# Redesigning an antibody against the toxin RelE

The target is the addiction module toxin RelE from Candidatus Woykebacteria.

Target sequence: MKIFVDSRIESFLDKLTSVEKARLRRYRKLLEEYGLFLPEPYLKKLGKDLWELRPGNVRILFTGKKDKIIFAHAFY

Starting antibody Fv, numbered sequentially along each chain: VH: EVQLVESGGGLVQPGGSLRLSCAASGYSIKDYAQHWVRQAPGKGLEWIGGIIPVIGSNIFSPKFKGRFTISADTSKNTAYLQMNSLRAEDTAVYYCARLDSNGNLLYWGQGTLVTVSS VL: DIQMTQSPSSLSASVGDRVTITCRASSSDSLSSVHWYQQKPGKAPKLLIYSDDDRASGVPSRFSGSRSGTDFTLTISSLQPEDFATYYCQQLSLSKRTLTFGQGTKVEIK

All structures and binding changes here are computed predictions, not lab measurements.

1. If light-chain Asp29Thr and Asp54Glu are tested, they should come out behind the running best, the starting design. Asp29 in CDR-L1 forms a salt bridge with target Lys45, whereas neutral Thr only rests against target Lys48. In CDR-L2, the longer Glu54 loses Asp54's bridge to target Lys66. Giving up these charge pairs probably explains the drop.

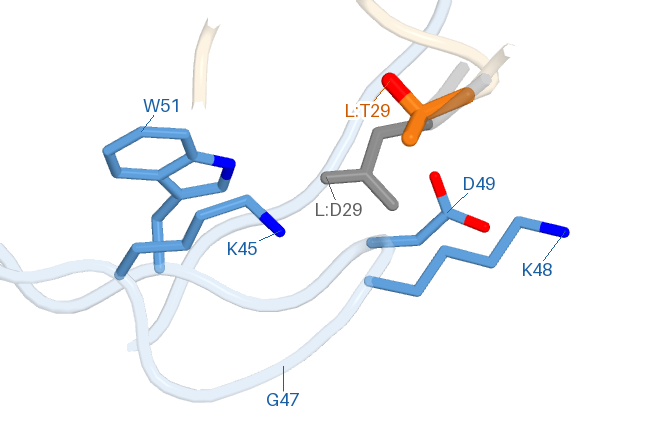
Light-chain Asp29Thr near target Lys45, Lys48 and Asp49, with the old side chain gray, the new one orange and the target's residues blue. Dashes in these pictures mark polar contacts in a single prediction; some don't hold up in repeat predictions, and the text doesn't count them.

2. Heavy-chain Lys30Asp, Asp31Ser, Ile52Thr and Leu99Val sharply weaken predicted affinity. The variant cannot be placed reliably, so its contacts are unknown. In the running best, Lys30 and Asp31 border target Tyr34, while Ile52 (CDR-H2) and Leu99 (CDR-H3) lie against target Phe37. Smaller side chains may leave that ring poorly covered.

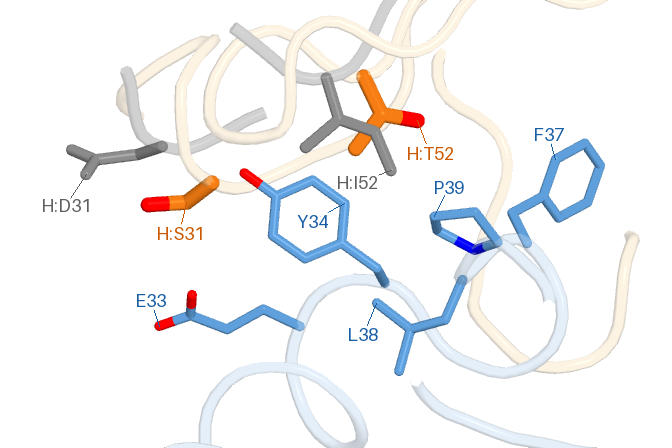
Heavy-chain Ile52Thr and Asp31Ser near target Tyr34 and Phe37.

3. Grafting heavy-chain Ser101Gly and light-chain Asp29Asn, Leu94Ser and Arg97Tyr onto the running best greatly loosens its modelled grip. No dependable binding position emerges. The swaps remove the CDR-H3 hydroxyl near target Met1, the charge facing target Lys45, and CDR-L3 side chains touching target Trp51 and Phe37. Any of these could matter.

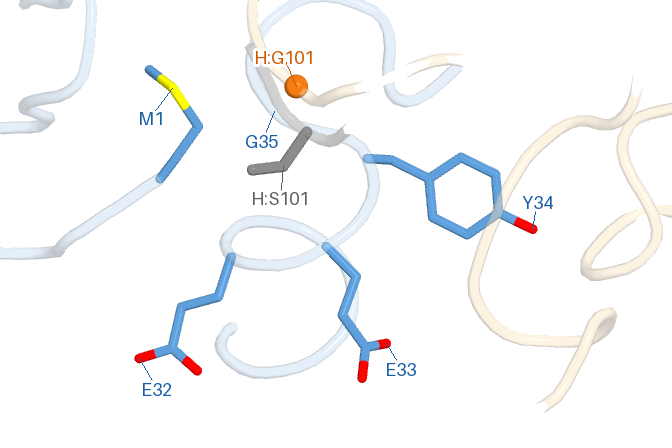
Heavy-chain Ser101Gly near target Met1 and Glu33.

4. The next swaps are heavy-chain Ala33Gly and Ser101Pro with light-chain Asp29Gln and Asp53Glu, and the predicted verdict is strongly destabilizing for binding. The docking is uncertain. Gly drops the CDR-H1 methyl that meets target Tyr34 and Phe37, Pro constrains CDR-H3, and both light-chain swaps alter partners of target lysines.

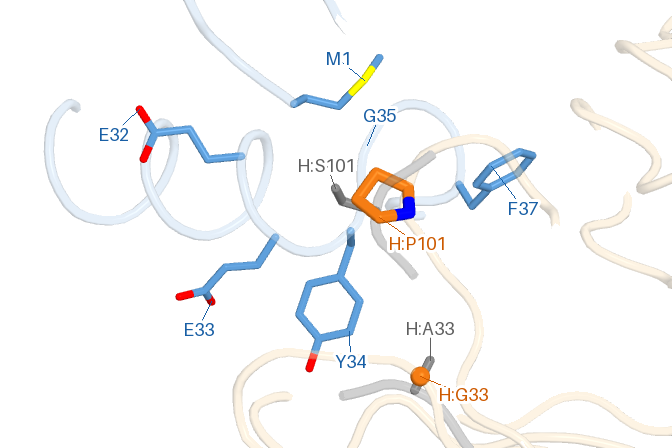
Heavy-chain Ser101Pro and Ala33Gly near target Met1, Glu33, Tyr34 and Phe37.

5. For the variant with heavy-chain His35Arg and light-chain Ser51Asp, the interface is expected to bind far worse. It finds no convincing fit. His35 in CDR-H1 sits against target Phe37, where a long, charged Arg may be hard to bury. Ser51 in CDR-L2 touches target Lys66, so Asp looks complementary, but it also crowds an already acidic loop.

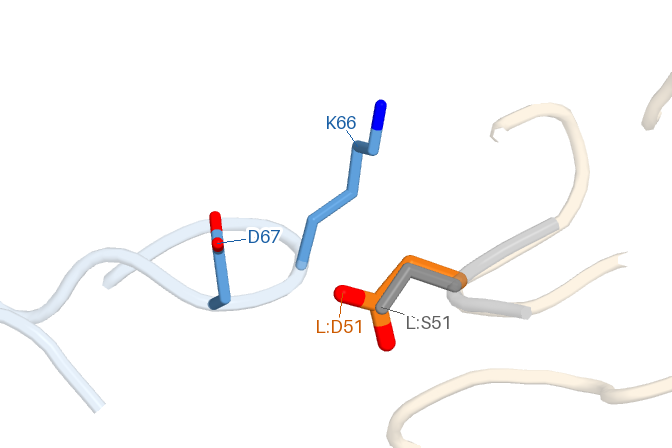
Light-chain Ser51Asp, laid onto the earlier design's pose, near target Lys66 and Asp67.

6. If heavy-chain Ile55Arg and light-chain Ser51Asp are tested, they should land far behind the running best. The binding position is again unresolved. Ile55 in CDR-H2 nestles against target Leu30, Pro39 and Tyr42, a greasy patch that seems ill suited to a charge. Ser51Asp is suspect too, though it never appears alone.

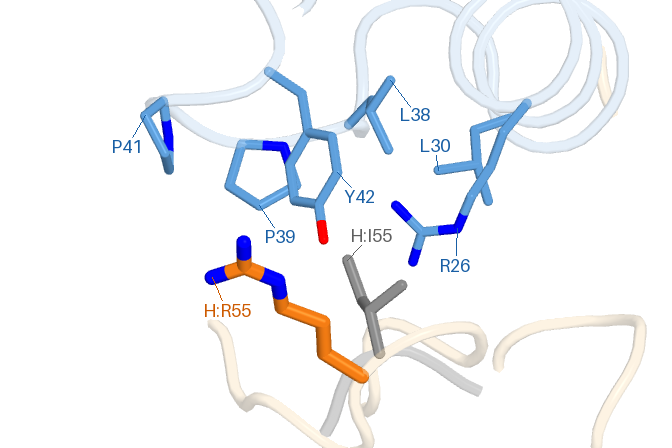
Heavy-chain Ile55Arg, laid onto the earlier design's pose, near target Leu30, Pro39 and Tyr42.

7. Heavy-chain Gly50Lys with light-chain Ser30Tyr, Ser33Ala and Leu92Tyr cuts predicted affinity steeply. No trustworthy complex results. Heavy-chain Gly50 and light-chain Leu92 flank target Phe37, while light-chain Ser30 hydrogen-bonds to target Asp49 and Ser33 grazes target Lys66. Crowding from the larger side chains is one possible cause.

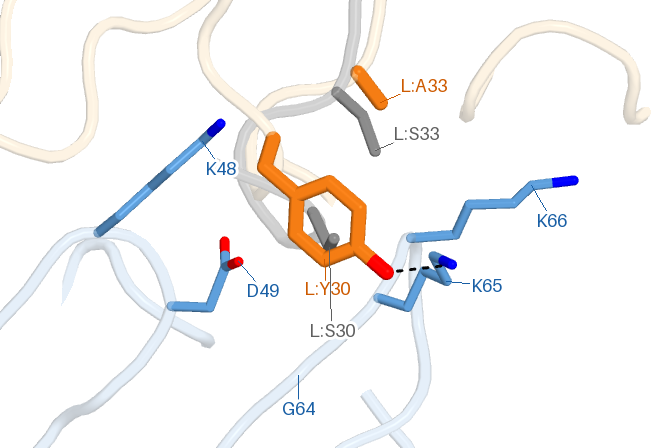
Light-chain Ser30Tyr and Ser33Ala near target Asp49, Lys65 and Lys66.

8. Adding heavy-chain Ile52Asn and light-chain Asp29Leu, Asp52Tyr and Asp53Asn to the running best leaves its computed grip much looser. The new contacts cannot be read with confidence. Polar Asn replaces a hydrophobic partner of target Tyr34 and Phe37, and the light chain loses the charges that bridge to target Lys45 and Lys66. Both losses plausibly hurt.

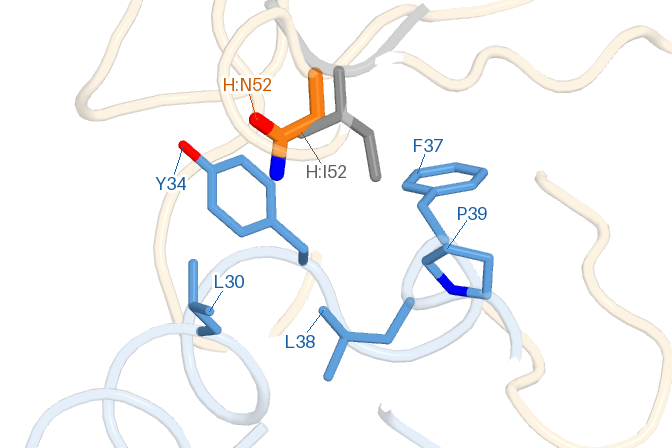
Heavy-chain Ile52Asn near target Tyr34 and Phe37.

9. This step combines heavy-chain Ser101Tyr with light-chain Leu31Ile, Ser51Phe and Arg97Val, and is predicted to destabilize binding severely. The antibody has no settled placement. Leu31 in CDR-L1 fits among target Leu36, Gly64, Lys65 and Ile69, where a differently branched Ile may sit badly. Val97 may fall short of target Phe37, and the two new rings need extra room.

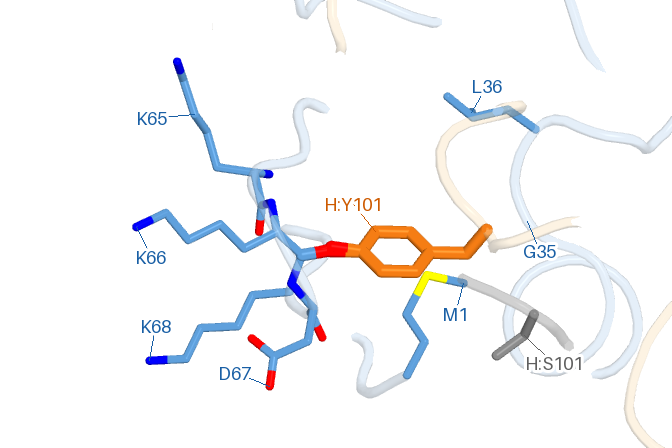
Heavy-chain Ser101Tyr near target Met1, Lys66 and Asp67.

10. With heavy-chain Lys30Arg and Ser101Tyr, the modelled interface binds far worse. Arg30 keeps the backbone hydrogen bond to target Tyr34. Tyr101 trades Ser's hydrogen bond to target Met1 for broad contact with target Met1, Lys66, Asp67 and Ile69. Meanwhile, CDR-L1 loses contacts with target Asp49 and Lys65. The ring may intrude on the light chain's hold, though the contacts don't fully explain so large a drop.

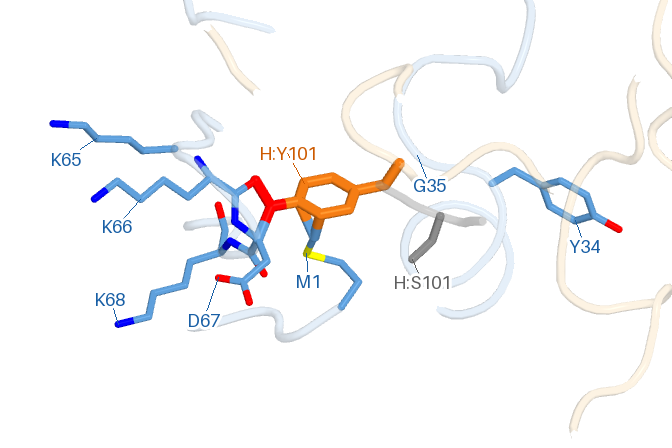
Heavy-chain Ser101Tyr near target Met1, Lys65, Lys66 and Asp67.

11. If heavy-chain Asp31Ile and Leu99Val are tested with light-chain Ser30Arg and Leu94Trp, they should trail the running best. Ile31 gains contact with target Glu33, Arg30 forms a salt bridge with target Asp49, and Trp94 keeps Leu's partners. But Val99 lets go of target Phe37, as do heavy-chain Ala33 and light-chain Arg97. Uncovering that ring probably outweighs the gains.

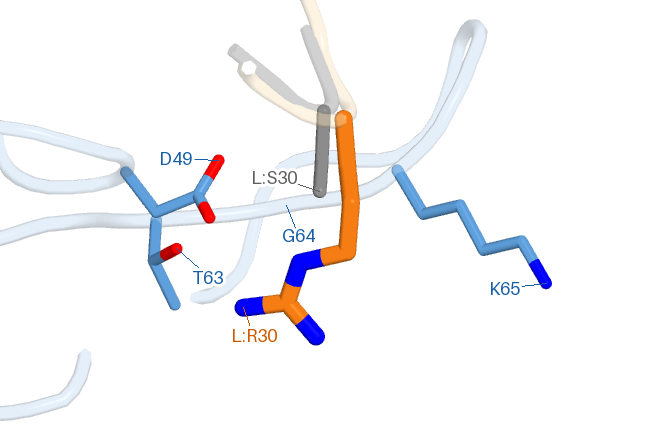
Light-chain Ser30Arg near target Asp49 and Lys65.

12. Heavy-chain Asp31His and Gly103His improve predicted affinity, and this design becomes the running best. His31 in CDR-H1 stays peripheral, just brushing target Glu33 and Tyr34. In CDR-H3, where Gly103 made no lasting contact, His lies against target Gly35 and Leu36 and hydrogen-bonds to the Leu36 backbone. Filling that space is the likelier source of the gain, although light-chain Ser30 loses a hydrogen bond to target Asp49.

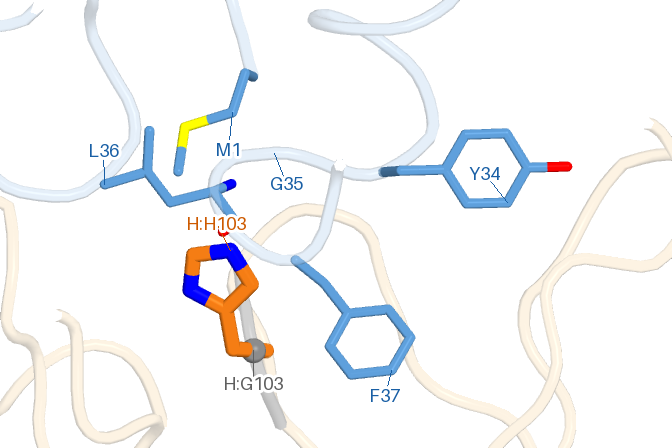
Heavy-chain Gly103His near target Gly35 and Leu36.

13. Grafting light-chain Ser32Tyr and Leu94Asp onto the running best tightens its predicted grip, and both swaps carry forward. Ser32 in CDR-L1 had no regular partner. Tyr reaches target Leu36, Trp51 and the Gly64 to Lys66 stretch, hydrogen-bonding to the backbone of Lys65 and Lys66. Asp94 in CDR-L3 keeps Leu's neighbours and takes over the salt bridge to target Lys45 from light-chain Asp29. Either swap, or both, could account for the gain.

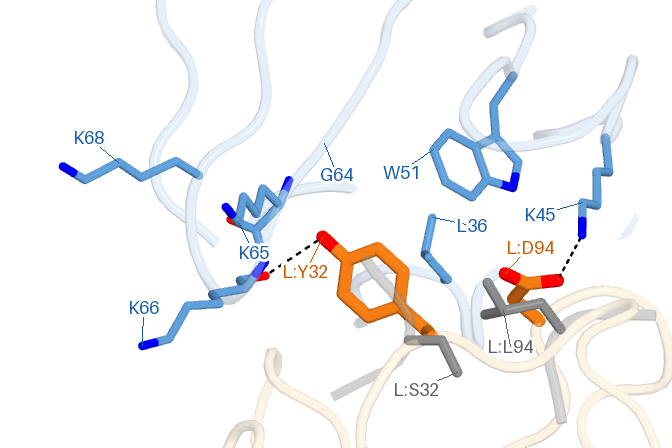
Light-chain Ser32Tyr and Leu94Asp near target Leu36, Lys45, Trp51 and Lys66.

14. Light-chain Arg55Leu and Leu92Phe come next, with a computed verdict of roughly neutral, so neither is kept from this step. Position 55 in CDR-L2 stays clear of the target either way. Phe92 in CDR-L3 keeps Leu's contact with target Phe37 and adds target Leu36, suggesting that this spot tolerates a larger hydrophobic group without rewarding it.

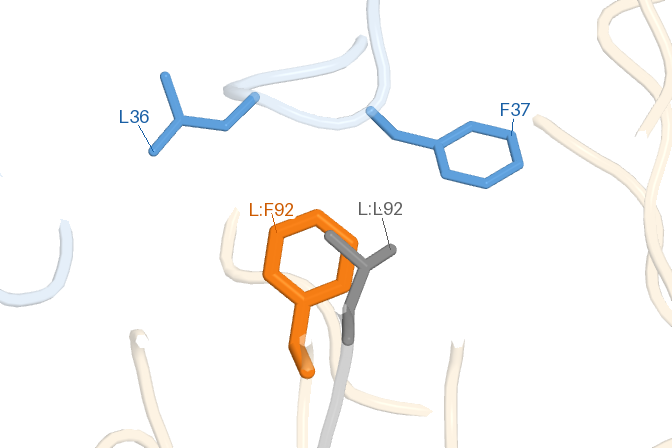
Light-chain Leu92Phe near target Leu36 and Phe37.

15. For the light-chain Asp94Ile and Arg97Val variant, binding is predicted to be far worse. Its position on the target is uncertain. Ile cannot keep the salt bridge to target Lys45, and Val lacks the reach that lets Arg lie along target Phe37 and Pro39. CDR-L3 may thus lose its hold at both spots.

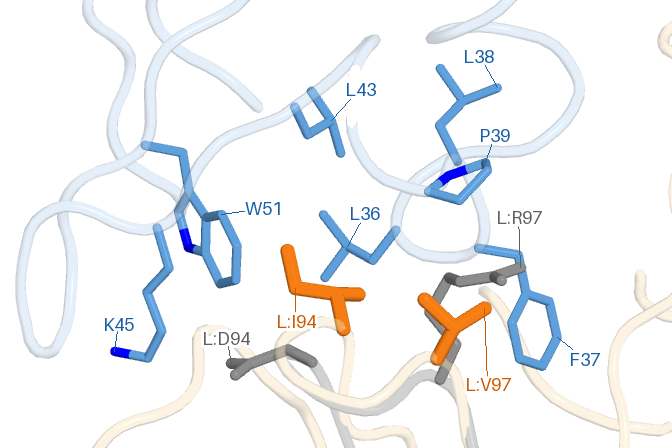
Light-chain Asp94Ile and Arg97Val near target Phe37, Pro39 and Lys45.

16. If light-chain Tyr32Thr and Arg97Met are tested, they should fall well behind the running best. Thr32 keeps none of Tyr's contacts or hydrogen bonds. Met97 still touches target Phe37 but trades target Pro39 for Leu36, and the antibody shifts. Losing the ring looks costly, though Met may share the blame.

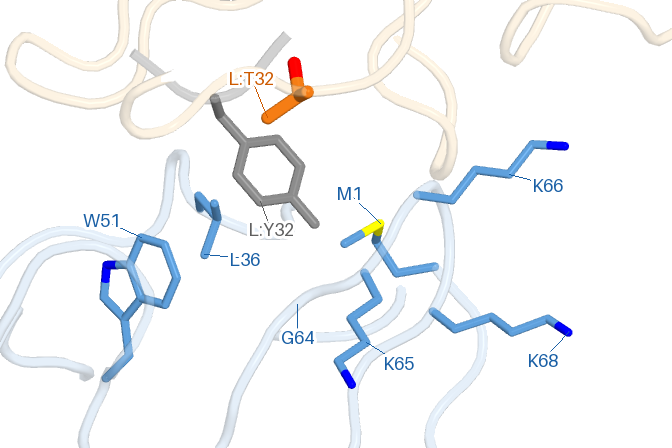
Light-chain Tyr32Thr near target Leu36, Trp51, Lys65 and Lys66.

17. Heavy-chain Ser57Trp and Leu99Trp with light-chain Ser51Leu and Arg55Leu raise predicted affinity, and all are kept. Ser57 in CDR-H2 only skimmed target Pro39, whereas Trp covers it and Phe37. Trp99 retains target Phe37, adds Tyr34 and hydrogen-bonds to the Tyr34 backbone. Leu51 extends from target Lys66 to Asp67 and gains a backbone hydrogen bond to Lys66, while Leu55 stays uninvolved. Fuller burial of the target's rings probably helps, but no swap is isolated.

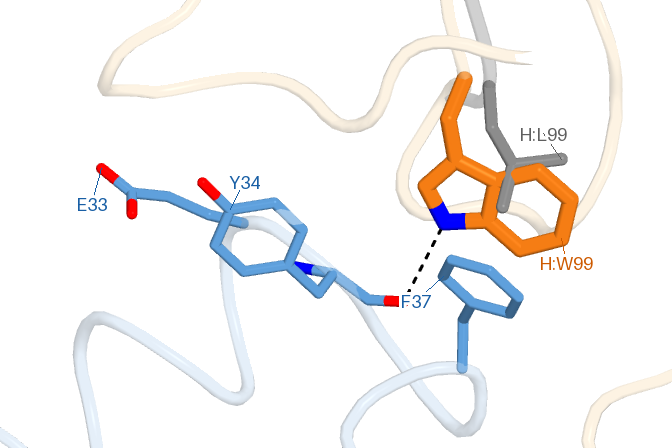
Heavy-chain Leu99Trp near target Tyr34 and Phe37.

The best design overall comes from step 17 and is predicted to bind far better than the start, with a confidently modelled interface. It carries heavy-chain Asp31His, Ser57Trp, Leu99Trp and Gly103His, and light-chain Ser32Tyr, Ser51Leu, Arg55Leu and Leu94Asp.

Final sequence: VH: EVQLVESGGGLVQPGGSLRLSCAASGYSIKHYAQHWVRQAPGKGLEWIGGIIPVIGWNIFSPKFKGRFTISADTSKNTAYLQMNSLRAEDTAVYYCARWDSNHNLLYWGQGTLVTVSS VL: DIQMTQSPSSLSASVGDRVTITCRASSSDSLYSVHWYQQKPGKAPKLLIYLDDDLASGVPSRFSGSRSGTDFTLTISSLQPEDFATYYCQQLSDSKRTLTFGQGTKVEIK

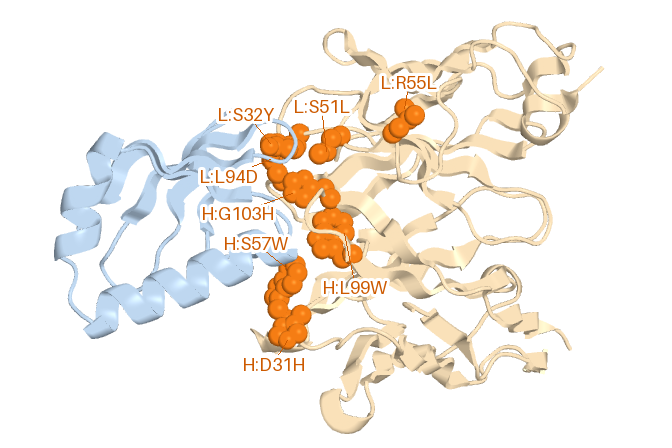
The final complex, with the target pale blue, the antibody pale orange and side chains that differ from the start as orange spheres.

So what does this RelE want from a binder? The predictions favor enclosing target Tyr34, Phe37 and Pro39 in hydrophobic and aromatic side chains: Ile at heavy-chain 52 and 55 and Trp at 57 and 99, supported by heavy-chain Ala33 and His35 and light-chain Leu92 and Arg97. They also favor rings that both fill space and hydrogen-bond to the target's backbone, as heavy-chain His103 and light-chain Tyr32 do around target Leu36. For the target's lysines, they favor light-chain Asp94 facing Lys45, and Asp53 and Asp54 facing Lys66, with Leu51 alongside.

The predictions disfavor shrinking or adding charge to the side chains around the target's hydrophobic patch, removing a lysine's acidic partner without a substitute, and replacing heavy-chain Ser101 or light-chain Arg97. Since every swap came with others, these single-position lessons remain inferences.